# Nanobody mutants against a YCII-related domain-containing protein from Hyphomicrobiales

Target sequence: MITYFVVQSFTLGSRGAFIADDPVPATGAEHARRLAEKLAANKAGVIAFSRSGDQATGEFEDATVLFISGDLPTEVEEAIAA

Starting nanobody, numbered sequentially along the chain: EVQLVESGGGLVQPGGSLRLSCAASGRTLILGTMGWFRQAPGQEREFVALINLILGTTDYSDSAKGRFTISRDNAKNTVYLQMNSLKPEDTGVYFCAADNAFRSGFDYWGQGTQVTVSS

This is the structural model for those sequences.
């Protein structure tokens, strides 16, 4: 079992469509939150999350949301809704 | 909407090589894992290789280890399967698959590309 932490940010393109930036791995939940807060100042939206799974099989559980700021694409909002 | 498009399949002699490509469309699409599966006639679909697009880690089936390499293009949302030392038993339809970064389960599948290893 391995848990990894990610910060995903989004930039608005010239026509207002979201563009996903490259995801940034983090070392833990607190690091992910701090990085996301930093990015939020300059990004349209930011989400920090973790995933836990089996690296040997590549099977990972649904993401656990750690932090959200700003606006996210609709498909992302739908994917994280419970 | 997510579309996966495979290419690079074909006919090759035993011992030969092929490079498969899988391009995913979508600027807002966030993929977590991409991988390759294959299916020979009369067989269940089997895992070949995967890559975690966030960690960069890879995993291979026993039959693929040492011969196949999965990699990712810096242009992102494109993965490759380099297949070397191909054997007739590698013959089958190779499918690209992906999940999104937030939900488990390979929900996105390509149409498949035929690989035939025969003299």
């Amino acid at each position: 079992m391995i848990t990894y932490f990610v910060v995903q940010s989004f930039t608005l393109g010239s026509r207002g469509a979201f563009i996903a930036d490259d995801p940034v791995p983090a070392t833990g939940a607190e690091h992910a939150r701090r990085l996301a807060e930093k990015l939020a100042a300059n990004k349209a939206g930011v989400i920090a999350f973790s995933r836990s799974g089996d690296q040997a099989t590549g099977e990972f559980e649904d993401a656990t949301v750690l932090f959200i700021s700003g606006d996210l694409p609709t498909e992302v909002e739908e994917a994280i809704a419970a | 909407e997510v579309q996966l498009v495979e290419s690079g399949g074909g006919l090759v002699q035993p011992g030969g090589s092929l490079r498969l490509s899988c391009a995913a469309s979508g600027r807002t699409l966030i993929l977590g894992t991409m991988g390759w599966f294959r299916q020979a006639p009369g067989q269940e679909r089997e895992f070949v290789a995967l890559i975690n697009l966030i960690l960069g880690t890879t995993d291979y089936s026993d039959s693929a280890k040492g011969r196949f390499t999965i990699s990712r293009d810096n242009a992102k949302n494109t993965v490759y399967l380099q297949m070397n030392s191909l054997k007739p038993e590698d013959t089958g339809v190779y499918f690209c698959a992906a999940d999104n970064a937030f939900r488990s389960g390979f929900d996105y599948w390509g149409q498949g590309t035929q690989v035939t290893v025969s003299s």

All structures and binding effects here were computed, and none was tested experimentally.

## CDR3 at the target's strands and helix

Following F102E, the nanobody was predicted to bind worse than the starting design, which served as the current lead. Its F102 had rested against target I47, F49, A63, V76, A79 and I80, with a backbone hydrogen bond to A63. The glutamate mutant could not be placed reliably, plausibly because a charge is costly to bury in such a nonpolar pocket.

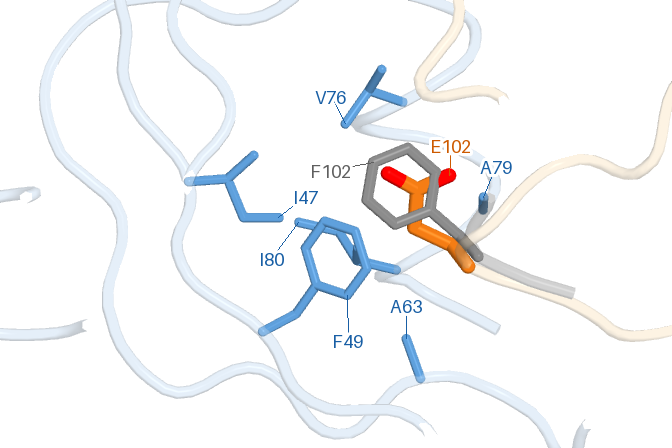
F102E beside target I47, F49, A63, V76, A79 and I80, with the old side chain gray, the new one orange and target residues blue. These views use one predicted model apiece and draw its polar contacts as dashes; only those that persist from model to model count as bonds in the text.

F102D was flagged as probably far looser than the current lead. Again the model settled on no dependable pose. Aspartate carries the same charge on a shorter side chain and would fill even less of the space left by the ring.

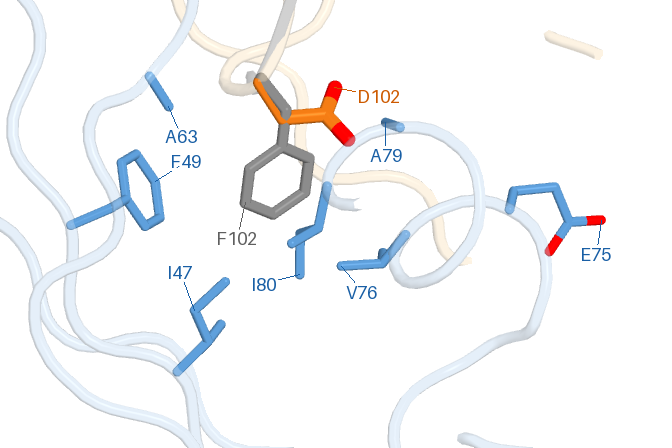
F102D among target I47, F49, A63, V76, A79 and I80.

Predicted affinity improved after A101M, which became the current lead. Methionine kept alanine's contact with target F49 and its backbone hydrogen bond to R51, and also reached Q8. CDR1 adjusted: binder I30 traded target Q8 for V76, T28 left target F18, and R27 lost its backbone bond to target A20. The longer, flexible side chain probably filled space that alanine had left open.

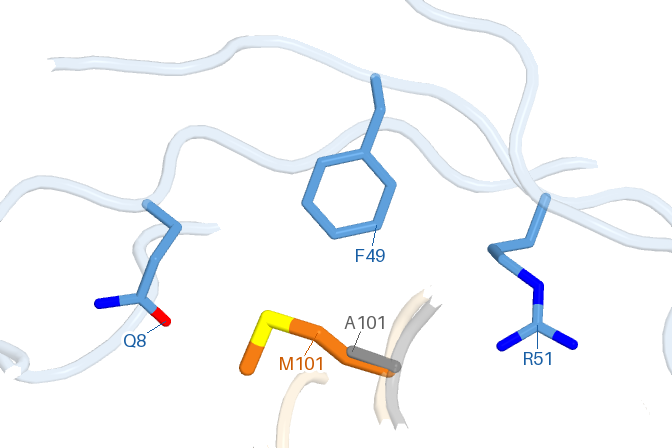
A101M with target Q8, F49 and R51.

## CDR1 beside the helix

L29Y read as a gain for modeled binding and was carried forward with A101M. Leucine had only grazed target A20, whereas tyrosine lay against F10, A20, E75 and V76 and hydrogen-bonded to E75. Binder R27 also met target E75, and the salt bridge from binder D99 to target R51 returned, although T28 and I30 gave up contacts. A ring with a polar tip appeared to suit this nonpolar patch with an acidic edge.

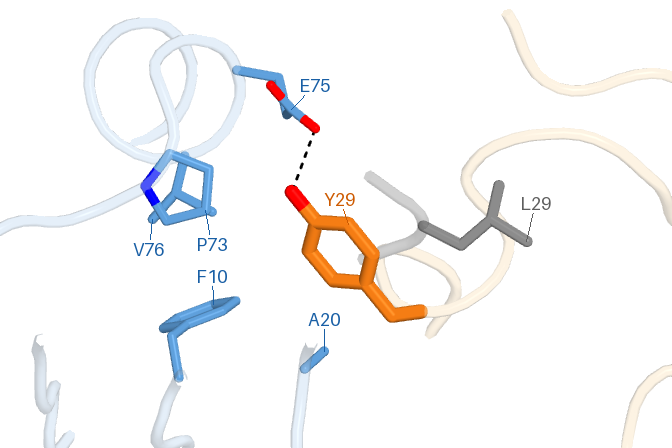
L29Y with target F10, A20, P73, E75 and V76.

## The helix pocket and the sheet face

The F102L mutant was predicted to bind far worse than the current lead. Leucine retained target I47, F49, A63 and A79 and the backbone bond, but fell short of V76 and I80 on the helix. Being hydrophobic was evidently not enough, and the pocket seemed to need the ring's reach.

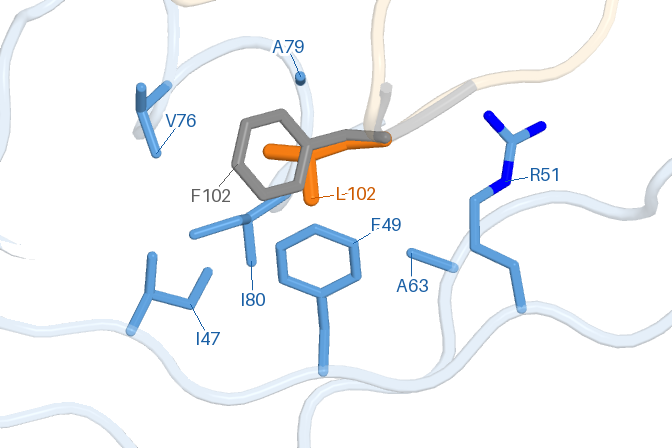
F102L with target I47, F49, A63, V76, A79 and I80.

Following I54L in CDR2, modeled binding was much weaker. Both isomers touched target V6 and P23, so the local contacts did not explain the drop. Elsewhere, binder Y29 lost target V76 and the CDR3 hydrogen bonds rearranged. Isoleucine's branch next to the backbone may have helped shape the loop.

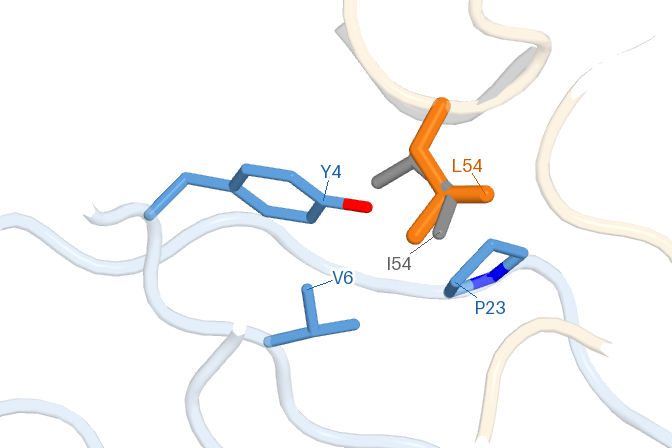
I54L with target Y4, V6 and P23.

L55I came out as probably indistinguishable from the current lead in binding, and leucine was kept. Either side chain leaned on target Y4, and binder L50 picked up target G58 in the mutant. Branching appeared to matter less here than at the neighboring position.

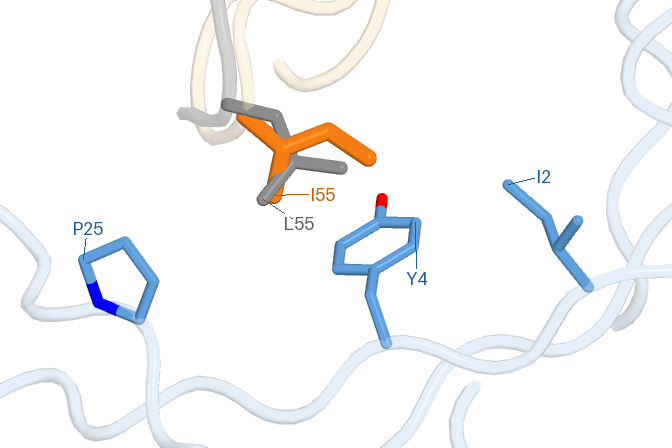
L55I with target I2, Y4 and P25.

## CDR2 at the target's Q55–G58 loop

Computed affinity rose after D59Y, which joined A101M/L29Y in the current lead. Aspartate had touched only target A56, while tyrosine spread across Q55, T57 and G58. Binder framework residue F47 also gained target T57, and binder L55 reached target P25. A broad ring probably covered this loop better, and removing a negative charge near the target's acidic E59, E61 and D62 may have helped.

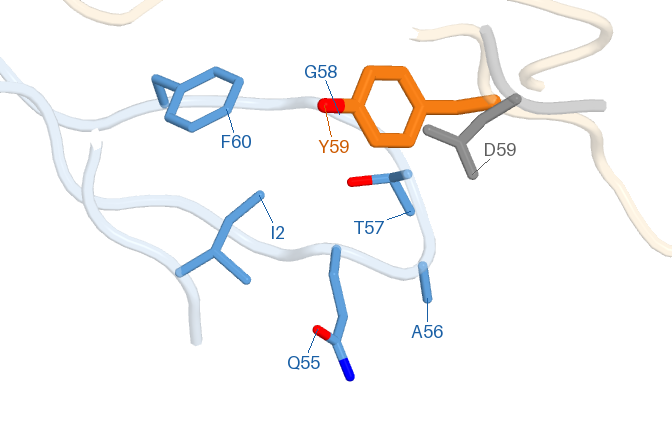
D59Y with target Q55, A56, T57 and G58.

## The helix pocket and sheet face with Y59 in place

On this background, F102L was a predicted loss for binding. Leucine once more missed target V76 and I80, and binder Y29 shifted its packing from target E75 to P73. The penalty was milder than before but again suggested an underfilled pocket.

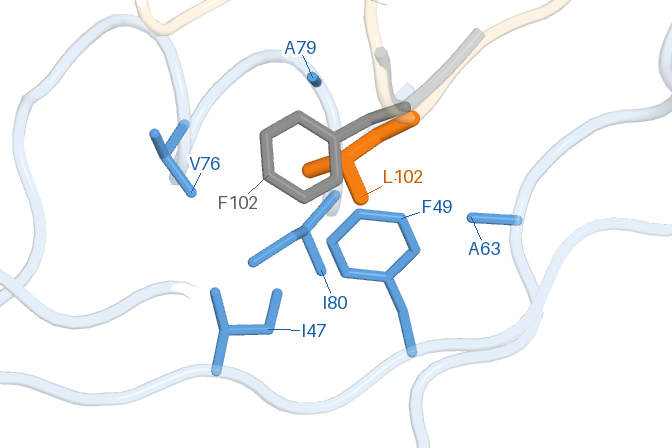
F102L with target I47, F49, A63, V76, A79 and I80.

The I54L mutant bound far worse than the current lead in the model. Leucine actually touched more of the target, adding Y4 and F49 to V6 and P23. However, binder R103 lost its salt bridge to target D62, and binder F106 left target E59. Extra contacts did not imply a better fit, and the cause remained uncertain.

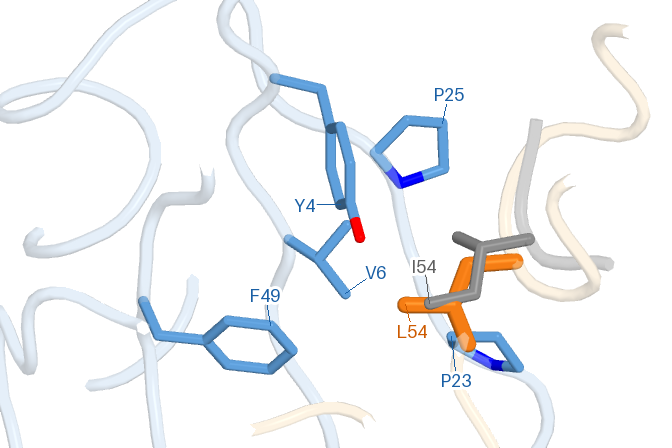
I54L with target Y4, V6, P23, P25 and F49.

Following L55I, binding was expected to stay about the same, so the current lead stood. Isoleucine held target Y4 but let go of P25, while binder N52 and I54 settled against Y4. Those gains may have offset this loss and small ones in CDR3.

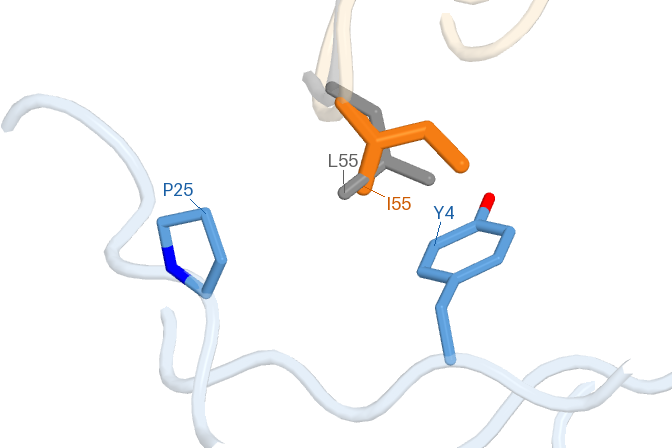
L55I with target Y4 and P25.

I54P was flagged as probably much looser than the current lead. Proline still touched target V6 and P23, but the nanobody shifted on the target: its R27 lost the salt bridge to target E75, and its Y29 lost target F10. Proline restricts the backbone, so a reshaped CDR2 may have disturbed the whole fit.

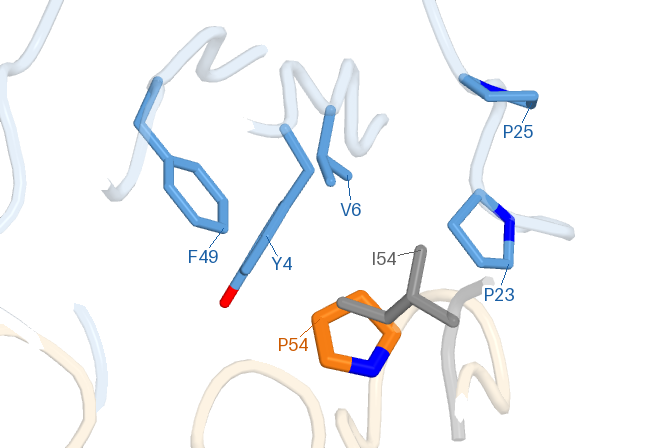
I54P with target Y4, V6, P23, P25 and F49.

## Polar contacts and the edges of the interface

Predicted affinity fell after L50Q. Leucine had only brushed target T57, G58 and E59. Glutamine sat more firmly on G58, while binder F106 lost target E59. These small changes explained little, though a polar amide may have been a poor substitute for leucine's packing within the nanobody.

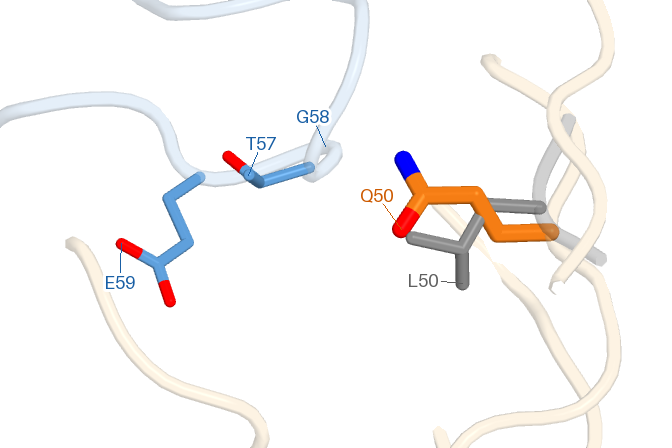
L50Q with target T57, G58 and E59.

D99Y amounted to a loss for computed binding. Aspartate had formed a salt bridge with target R51, and tyrosine found no lasting partner on the target. Unlike at binder position 59, the acid here had a complementary charge, which probably made it worth keeping.

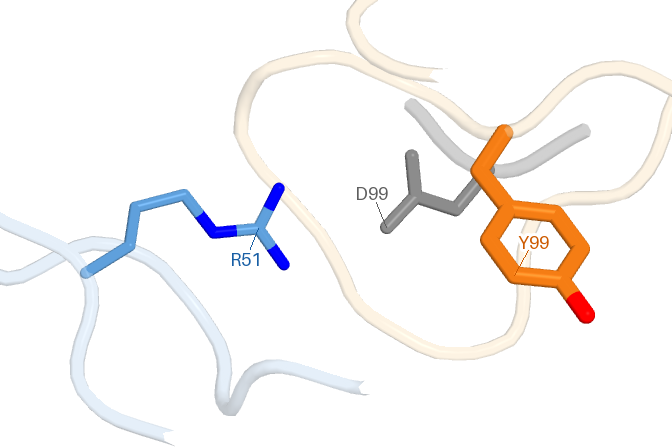
D99Y with target R51.

The R103W mutant was predicted to bind far worse than the current lead. Arginine had lain along target D62, A79 and A82, with a salt bridge to D62 and a hydrogen bond to the A82 backbone. Tryptophan kept that packing and the backbone bond to target R51, but lost the salt bridge and bonded to the A79 backbone instead of A82. Its rigid bulk may have fitted poorly by the end of the helix.

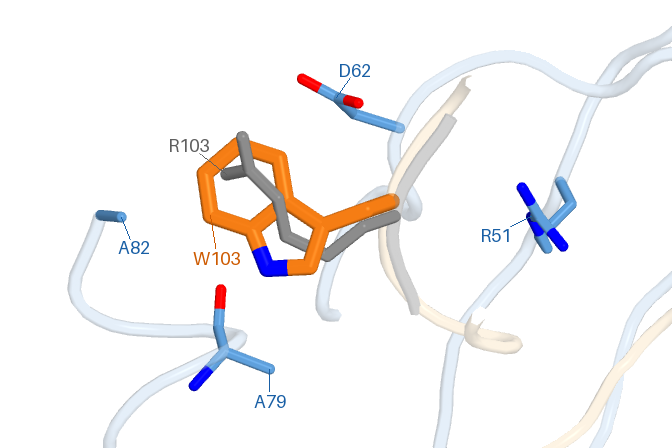
R103W with target R51, D62, A79 and A82.

Following N52Y, modeled binding dropped sharply. Asparagine's hydrogen bond to target Y4 gave way to ring contacts with target I2 and F60, and binder Y59 came off target T57 and G58. The larger residue apparently sacrificed a polar link and crowded a useful neighbor.

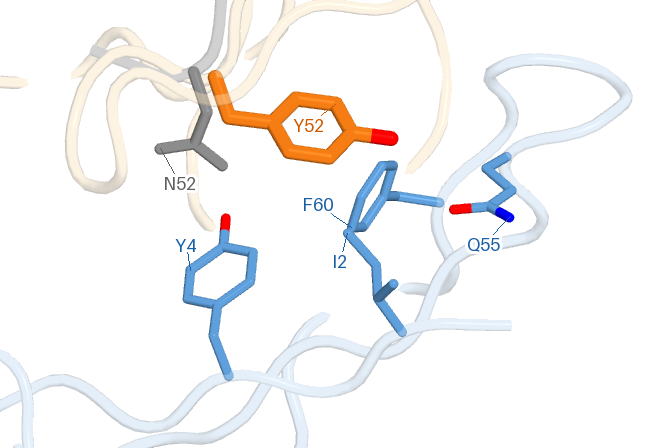
N52Y with target I2, Y4, Q55 and F60.

L55Y came out as probably looser than the current lead. Tyrosine preserved the packing on target Y4 and P25 and added hydrogen bonds to the backbone of F5 and A26. The contacts did not account for the decline, although the new bonds may not have repaid the cost of displacing water.

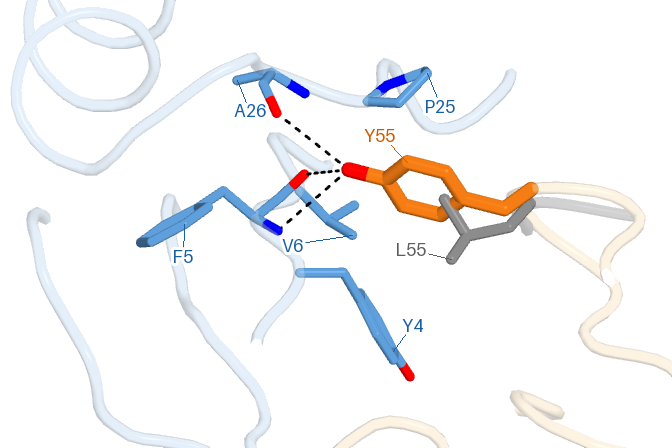
L55Y with target Y4, F5, V6, P25 and A26.

## CDR3 along the helix

Computed affinity was greatly reduced after F102W. Tryptophan kept most of phenylalanine's partners but exchanged target I47 for Q8, while binder L55 and F106 lost target P25 and E59, respectively. The larger ring probably could not seat in the same way, suggesting a pocket selective for size and shape.

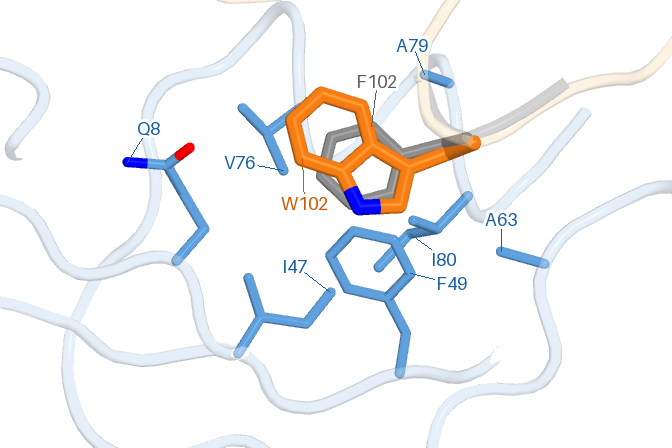
F102W with target Q8, I47, F49, A63, V76, A79 and I80.

R103M made no real difference to predicted binding, and arginine stayed. Methionine kept the backbone bond to target R51 and contact with A79 but lost D62 and A82, while binder M101 regained target Q8. The salt bridge thus looked dispensable, pointing to shape rather than lost charge as tryptophan's problem at this position.

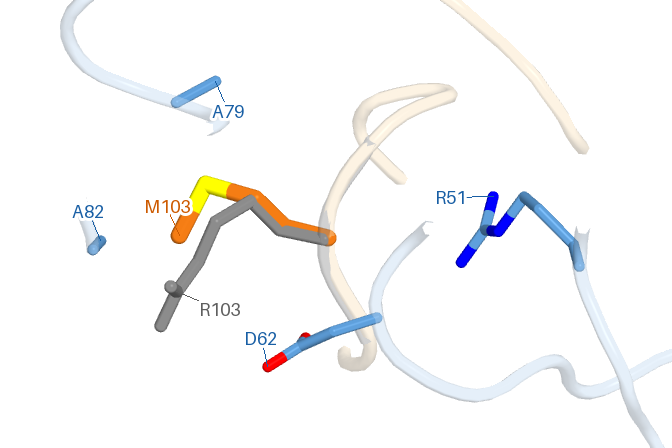
R103M with target R51, D62, A79 and A82.

## The complex and the target's preferences

The best design was L29Y/D59Y/A101M, which had a confidently modeled interface and was predicted to bind far better than the starting nanobody.

Final sequence: EVQLVESGGGLVQPGGSLRLSCAASGRTYILGTMGWFRQAPGQEREFVALINLILGTTYYSDSAKGRFTISRDNAKNTVYLQMNSLKPEDTGVYFCAADNMFRSGFDYWGQGTQVTVSS

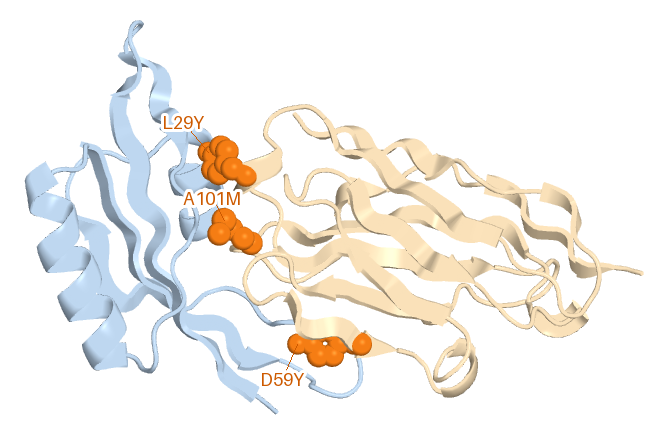
The final complex, with the target pale blue, the binder pale orange and side chains that differ from the start as orange spheres.

The predictions favored phenylalanine at binder position 102, filling the pocket formed by target I47, F49, A63, V76, A79 and I80. Acidic, smaller and larger replacements all fared worse. The gains came from enlarging lightly engaged side chains: methionine at 101 over target F49, tyrosine at 29 between target F10 and E75, and tyrosine at 59 across the target's Q55–G58 loop.

In CDR2, the models preferred isoleucine at 54 against target V6 and P23, a small hydrogen-bonding asparagine at 52 for target Y4, and leucine over glutamine at 50. Position 55 accepted either leucine or isoleucine. In CDR3, they favored aspartate at 99 opposite target R51 and a long, flexible residue at 103, charged or not. They argued against leucine or proline at 54 and against the large aromatics tried at 52, 55, 99 and 103, even where those added contacts.